The target was a nuclease from Fremauxvirus.

Target sequence: MIENKWVTKVLKPRLKHMFPGCIIMKNDPNDNQGIPDITVVWGGTVAMLEAKKKATAKRQPNQEWYIDHCKHDLSIFAEVVYPENLDEVMDDLYDYFYH

Starting antibody Fv, numbered sequentially along each chain: VH: QVQLVQSGAEVKKPGSSVKVSCKASGGEDSKFIVGWVRQAPGQGLEWVGSVIPVVGIANYARKFQGRVTITADKSSNIAYMELTSLRFEDTAVYYCARNNNDGGQGGEPHSGFYFNVWGQGTTVTVSS VL: QSALTQPPSASGSPGQSVTISCTGTYNDDGDYIGLSWYQQHAGKVPKLMIFEVNIRPSGVPDRFSGSKSGNTASLTVSGLQAEDEADYYCSSIDEEDLAWVFGGGTKLTVL

Predicted complex (target, then binder):
């Protein structure tokens, strides 16, 4: 399976560059069903990212619920990120962490 | 203003379990990290684990993996640390401590990883 | 897993400066995340003295300062006072996840 190469070679380096010293944790779906794959901890708060290989990648209903829950109930950043929207998501994440 | 108040001292037998509570009062924010740090008699500080209450994600030191569970109840502002299969060497003072980051002053953000509020400690004694 | 090495003791006379080191091992990266220093008087709870290498929390005297060079962090206590006699611990977070590590501690004696 090669989905992790985009995460390890592109996404994580980009996050470390924009948010120096951030901690990027891989979430365990067995402990929290629907939780996005990645928690980014920086600046005294957290953000959730679901990494996909492409815009049309399969989406799970419990992941969509979890992302919506983060945004509306917990007031934390949560997004699906893939190569085509990476720049847009990083801009939005920057506004979240720096504000 | 924020204070962390921990449950009282415990005396336990080897092989049993202990669950220590840590209640935050004044200015609770569930986004802050709650850590557990212990100190055996005459020894240094040792990180046990932590939890991010808003999302319920916990991390544990490898030494305690499989024996510790750290949880948080956002509605009550209480975090818990449960340690099972207790041994004599688990005798220690167990502290909860809270990370918070009020943001970088002057627009200079930083990673924000530190424990600036500490509970009073809970002594756990494991003896036969 | 990283480890943080501190000297077991340090000493100085009132008015002098003392520097306590904290050195990482196991990895050549040398970059500490969340590097902090804690003071603990005997029988008391730890108190945060420095975070992010060199930032003092409100209420910490400016005679406490932190720095880093390579994989060694330093806490410097200038204008040493009797009340500075305590144990000092450095800490940082493992680069791979949200896992804190504490140094073994340094007992600072004021002569």
């Amino acid at each position: 399976m090669i989905e992790n190469k985009w995460v390890t070679k592109v996404l994580k380096p980009r996050l470390k560059h924009m948010f120096p010293g951030c901690i990027i944790m891989k979430n365990d779906p067995n402990d929290n069903q629907g939780i996005p794959d990645i928690t980014v901890v920086w600046g005294g708060t957290v953000a959730m990212l679901e990494a996909k290989k492409k815009a049309t990648a399969k989406r799970q209903p419990n992941q969509e619920w979890y992302i919506d829950h983060c945004k509306h109930d917990l007031s934390i950043f949560a997004e699906v990120v893939y190569p085509e929207n990476l720049d847009e998501v990083m801009d939005d994440l920057y506004d979240y962490f720096y504000h | 203003q924020v204070q962390l108040v921990q449950s009282g001292a415990e005396v336990k037998k080897p092989g049993s379990s202990v669950k220590v509570s840590c209640k935050a009062s004044g200015g609770e924010d569930s986004k802050f990290i709650v850590g557990w740090v212990r100190q055996a008699p005459g020894q240094g500080l040792e990180w046990v684990g932590s939890v991010i209450p808003v999302v319920g994600i916990a991390n544990y030191a490898r030494k305690f993996q499989g024996r510790v569970t750290i949880t948080a109840d956002k509605s009550s502002n209480i975090a818990y640390m449960e340690l099972t299969s207790l041994r004599f060497e688990d005798t220690a003072v167990y502290y909860c401590a809270r990370n918070n980051n009020d943001g970088g002053q002057g627009g200079e953000p930083h990673s924000g990883f530190y424990f600036n509020v500490w509970g009073q400690g809970t002594t756990v004694t494991v003896s036969s | 897993q990283s480890a943080l090495t501190q000297p077991p003791s340090a000493s100085g006379s009132p008015g002098q400066s003392v520097t306590i080191s904290c050195t990482g091992t196991y990895n050549d990266d040398g970059d500490y995340i969340g590097l902090s220093w804690y003071q603990q008087h005997a029988g008391k709870v730890p108190k945060l003295m420095i975070f992010e290498v060199n930032i003092r929390p409100s209420g910490v005297p400016d005679r406490f300062s932190g720095s880093k060079s390579g994989n060694t962090a330093s806490l410097t206590v200038s204008g040493l006072q009797a009340e500075d006699e305590a144990d000092y611990y450095c800490s940082s977070i493992d680069e791979e996840d949200l896992a804190w590590v504490f140094g073994g501690g340094t007992k600072l004696t004021v002569l």

All structures were predicted, and all effects on binding were computed from them rather than measured.

The first mutant combined VH I57Y in CDR-H2 with VL I33F in CDR-L1, and scored below the starting design. VH position 57 exchanged target I35 for M25, while VL position 33 kept target G21 but traded I23 for P20. The pose shifted, pulling VH V54 and V55 off target L74 and M48. The rings may have been too bulky, and neither was kept.

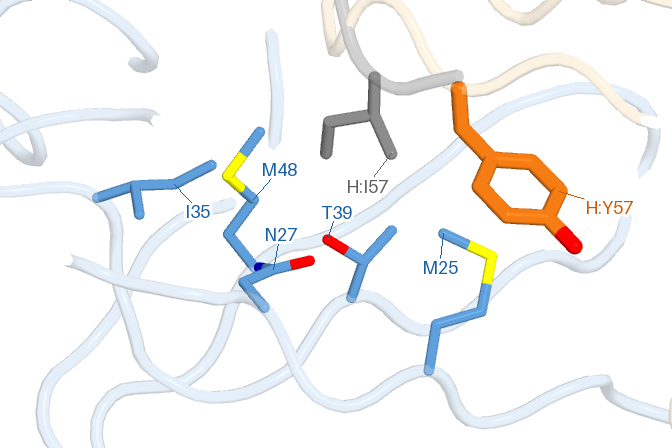
VH I57Y near target M25, I35 and M48, with the old side chain gray, the new one orange and target residues blue. In every panel, a dashed line is a polar contact in that particular model; a bond that most other predictions lack is treated as absent in the text.

VH I57K with VH F113K was predicted to destabilize the complex. VH K57 moved from target I35 to M25. In CDR-H3, VH F113 had rested on target strand residues I23 and V41; the lysine kept I23, left V41, and both packed against and hydrogen-bonded to G21. In the shifted pose VH I33 reached target V41, but VH S111 lost its backbone bond to target G43. Charges probably suited this nonpolar surface poorly.

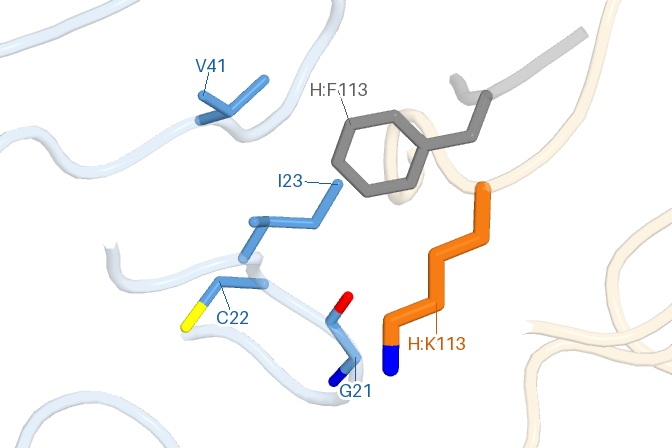
VH F113K with target G21, I23 and V41.

Pairing VH H110T with VL D94T left the modelled interaction about the same, so the starting design remained the running best. VH position 110 bonded to target G43 through its backbone, which threonine did just as histidine had. VL position 94, in CDR-L3, only grazed target I23 in either form.

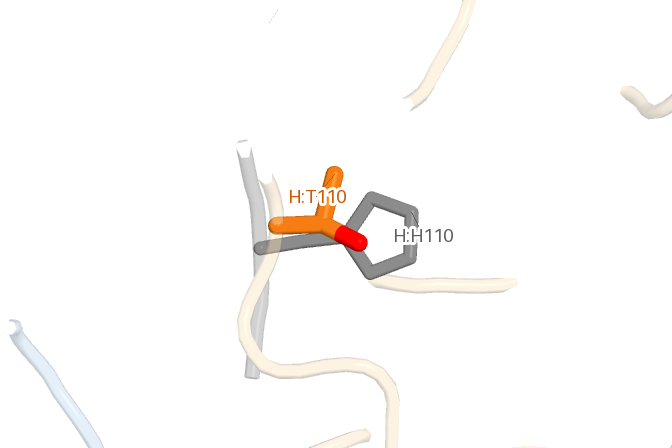
VH H110T, with no target residue close enough to be drawn.

VL L98I, also in CDR-L3, scored level with the running best and was not retained. Both isomers lay against target I23 and M25, suggesting that this greasy patch accepted either branching pattern.

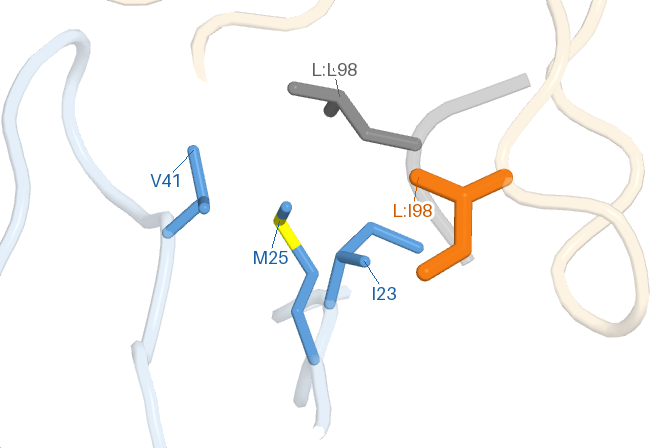
VL L98I with target I23, M25 and V41.

VH N101R together with VL I33L made no appreciable difference to predicted affinity. In CDR-H3, VH N101 had only brushed target G43 and G44, whereas arginine reached the backbone of target F97 with a hydrogen bond. The VL leucine preserved the packing on target G21 and I23. Despite the extra bond, the pair was set aside.

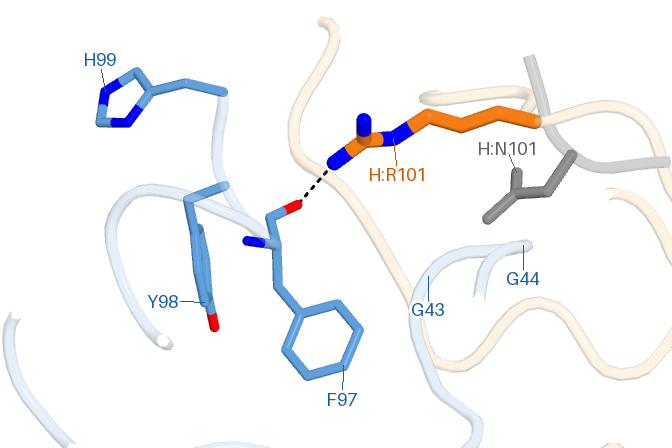
VH N101R with target G43, G44, F97 and Y98.

VL D97G in CDR-L3 was computed to be neutral. The aspartate had only skimmed target I23, and glycine made no lasting contact. VH S111 picked up a backbone bond to target G44, but the running best stayed unchanged.

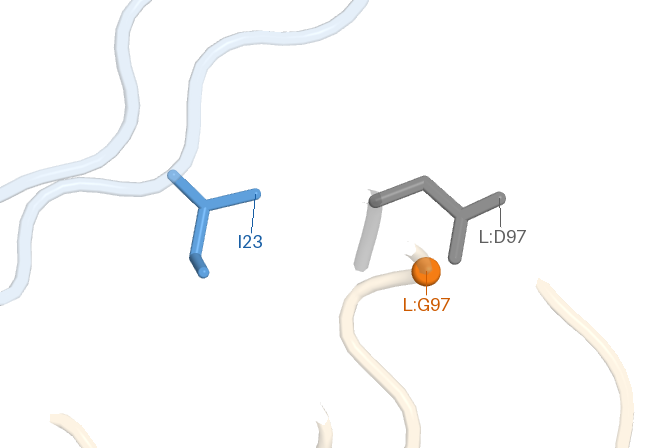
VL D97G with target I23.

A CDR-H3 mutant carrying VH P109L and VH F113P scored on a par with the running best and was dropped. VH position 109 kept target Y98 but released W42, and position 113 kept target I23 but released V41. VH H110 also lost its bond to target G43. The contacts did not explain why these losses cost so little.

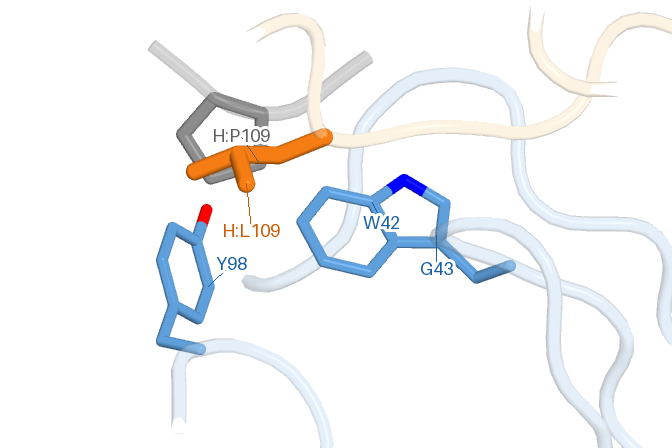
VH P109L with target W42, G43 and Y98.

With VH I52N and VL D97T, the modelled interaction became far weaker, and the antibody could not be placed reliably. VH I52 in CDR-H2 had packed against target V46, while VL D97 had been marginal and had tolerated glycine. Putting a polar amide against the valine was therefore the likelier cause, though it was not tested alone.

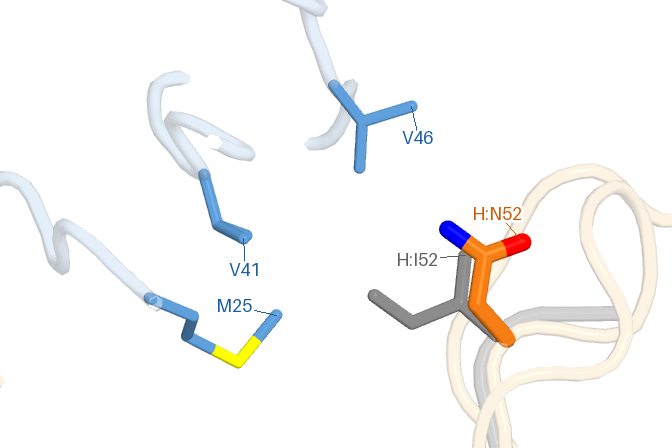
VH I52N laid onto the earlier pose, with target M25, V41 and V46.

VH N101R on its own was predicted to stabilize the complex, and became the running best. A glancing contact with target G43 and G44 again gave way to a hydrogen bond with the backbone of F97, a helix residue that the long arginine could reach. VL I33L may have masked this gain earlier, although its contacts showed no reason why.

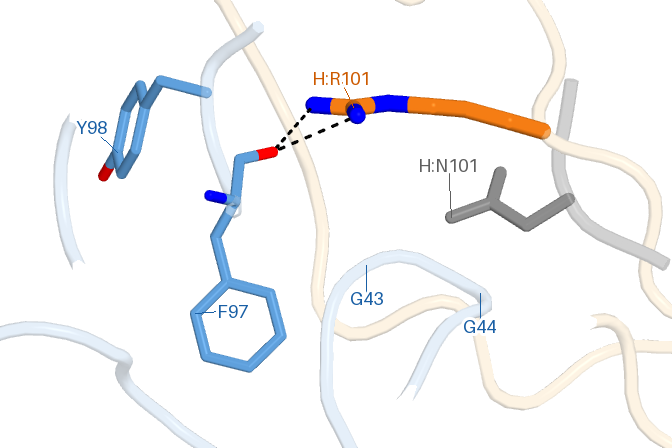
VH N101R with target G43, G44, F97 and Y98.

VH I52Y plus VH G112V scored far below the running best and yielded no trustworthy pose. Tyrosine replaced the compact isoleucine on target V46, and valine added a branched side chain where a CDR-H3 glycine had skirted target G43 and G44. Either could have crowded the interface. Both replacements tried at VH position 52 were consistent with a preference for a medium-sized aliphatic residue.

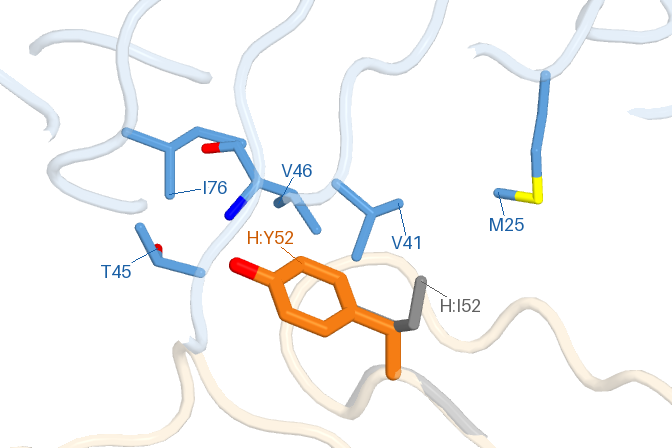
VH I52Y laid onto the earlier pose, with target M25, V41, V46 and I76.

The single substitution VH S111Y was expected to reduce affinity sharply, and left the binding mode undefined. The serine had bonded backbone to backbone with target G43. Such a bond requires the two main chains to approach closely, which probably left no room for an aromatic ring.

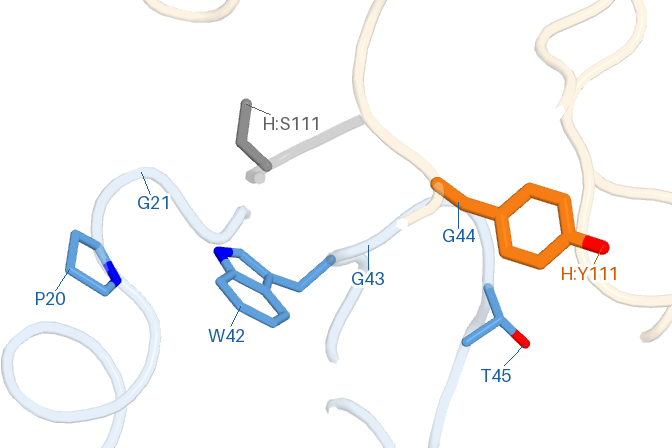
VH S111Y laid onto the earlier pose, with target G21, W42, G43 and G44.

Combining VH N99T in CDR-H3 with VL I33L weakened the modelled interaction, and both were discarded. VH position 99 stayed at the fringe of target G44, and the VL leucine packed on target G21, which isoleucine had by then only grazed. VH I57 and K74 gained contacts with target T39 and L74, respectively. These changes did not account for the decline.

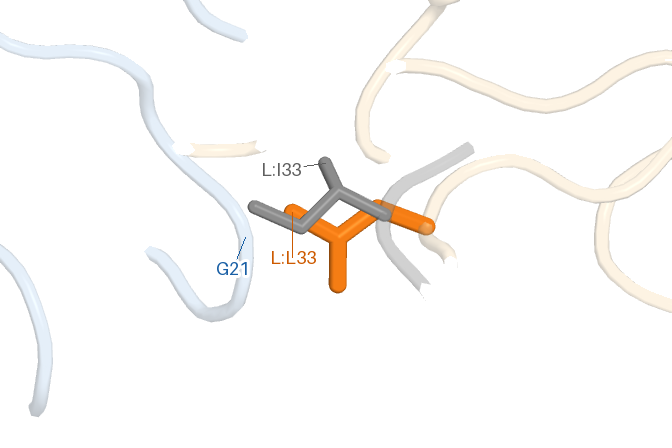
VL I33L with target G21.

The mutant with VH N99R and VH S111L was predicted to destabilize the complex. The arginine hardly engaged target G43 and G44, and the leucine forfeited the serine's backbone bond to G43. VH H110 took over target W42 from VH P109 and the target F97 bond from VH R101, while VH K31 lost its packing on target S75 and VH K74 met target L74. As with tyrosine, extra bulk at VH position 111 may have displaced the loop.

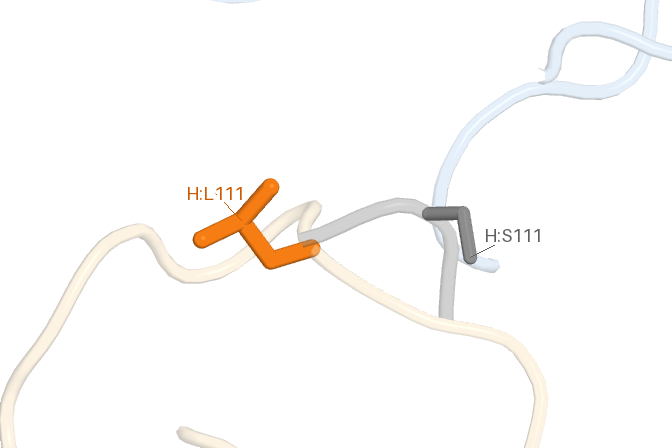
VH S111L with the old binder laid onto the new pose and no target residue close enough to be drawn.

VH F113N with VL D97V was expected to enhance affinity, and both entered the running best. The asparagine gave up the ring's packing on target V41 but kept I23 and hydrogen-bonded to the backbones of G21 and V41. A small neutral amide seemed well suited to these main-chain groups. The VL valine lightly touched target I23 and M25, where aspartate had lacked a stable contact. VH I33 also gained target V41, and VL E95 formed a backbone bond with target I24. Neither substitution could be credited alone.

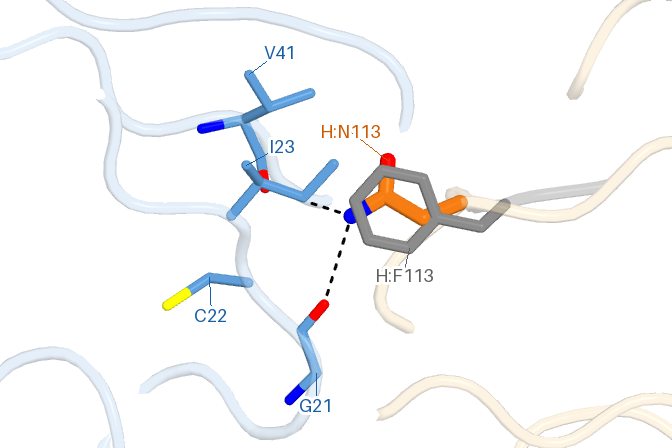
VH F113N with target G21, I23 and V41.

The reversion VH R101N scored about even with the running best, so arginine stayed. Its packing on target G43 and its bonds to the G43 and F97 backbones shrank to a faint touch on G43, and VH V54 left target I76. The contacts did not explain this tolerance, but the arginine's benefit apparently depended on the surrounding sequence.

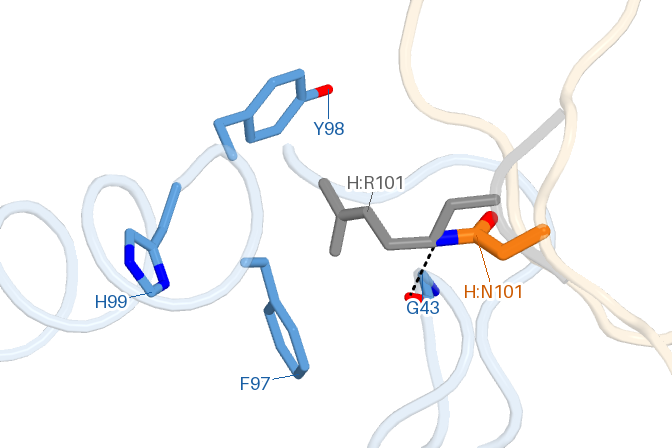
VH R101N with target G43, F97 and Y98.

When VH N100G in CDR-H3 was joined by VL I93V in CDR-L3, the modelled interaction grew stronger, giving a new running best. VH N100 had made no consistent contact, but glycine formed a backbone bond with target G44, perhaps because its flexibility let the loop settle closer. The smaller VL valine still packed on target I23, while VH N113 lost its bond to target V41. The gain belonged to the pair.

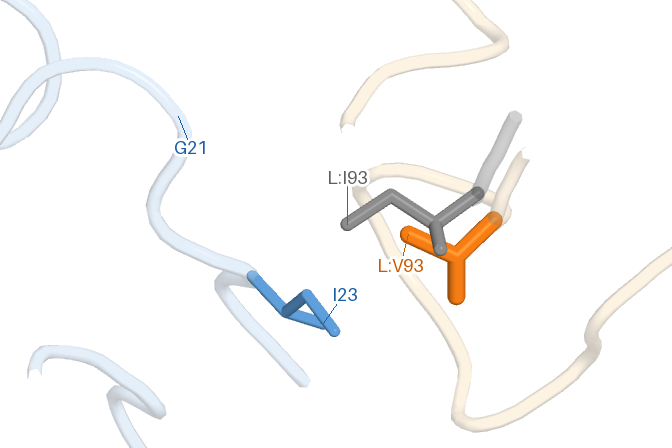
VL I93V with target G21 and I23.

VL I33R left predicted affinity essentially unchanged and was not adopted. Isoleucine had packed on target G21, whereas arginine found no regular partner. Also lost were the bond from VH G100 to target G44 and the packing of VH E108 on target Y98 and VL V93 on target I23, so the even outcome was not explained by the contacts.

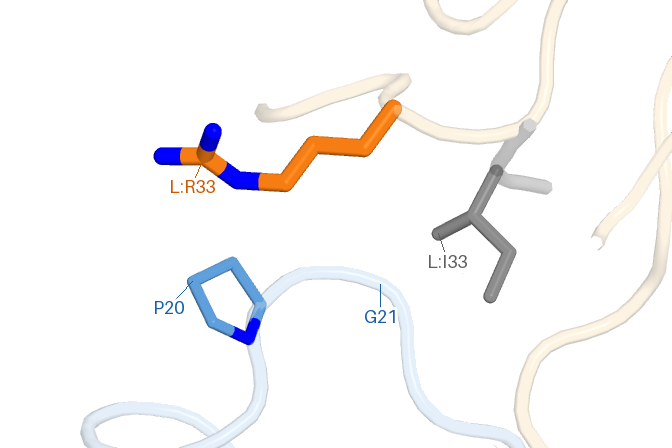
VL I33R with the old binder laid onto the new pose, near target P20 and G21.

The best design overall carried VH N100G, N101R and F113N with VL I93V and D97V. It scored far above the start, with a confidently predicted interface.

Final sequence: VH: QVQLVQSGAEVKKPGSSVKVSCKASGGEDSKFIVGWVRQAPGQGLEWVGSVIPVVGIANYARKFQGRVTITADKSSNIAYMELTSLRFEDTAVYYCARNGRDGGQGGEPHSGNYFNVWGQGTTVTVSS VL: QSALTQPPSASGSPGQSVTISCTGTYNDDGDYIGLSWYQQHAGKVPKLMIFEVNIRPSGVPDRFSGSKSGNTASLTVSGLQAEDEADYYCSSVDEEVLAWVFGGGTKLTVL

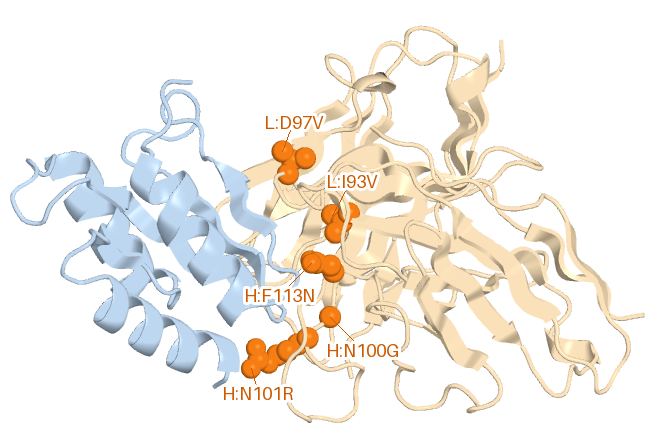
The final complex, with the target pale blue, the binder pale orange and side chains that differ from the start as orange spheres.

The predictions favored a binder that paired hydrogen bonds to the target's main chain with compact hydrophobic packing. Around target G43 and G44, the bonds came from the backbones of VH G100, H110 and S111, with a small residue preferred at 111 and either histidine or threonine tolerated at 110. The polar side chains of VH R101 and N113 reached the backbones of target F97 and G21, although the arginine was dispensable in a later design.

Aliphatic residues were favored on the nonpolar surface: VH I52, V54, V55 and I57 on target V46, L74, M48 and I35, respectively, and VL V93 and L98 on target I23 and M25. Contacts never probed by substitution included VH K31 at target S75 and I76, and VL E95, which bonded to target I24 and formed a salt bridge with K16.

The clearest thing to avoid was bulk at VH position 111. The predictions also disfavored asparagine or tyrosine at VH 52, tyrosine or lysine at VH 57, and threonine or arginine at VH 99, though each of those was seen only alongside a second substitution.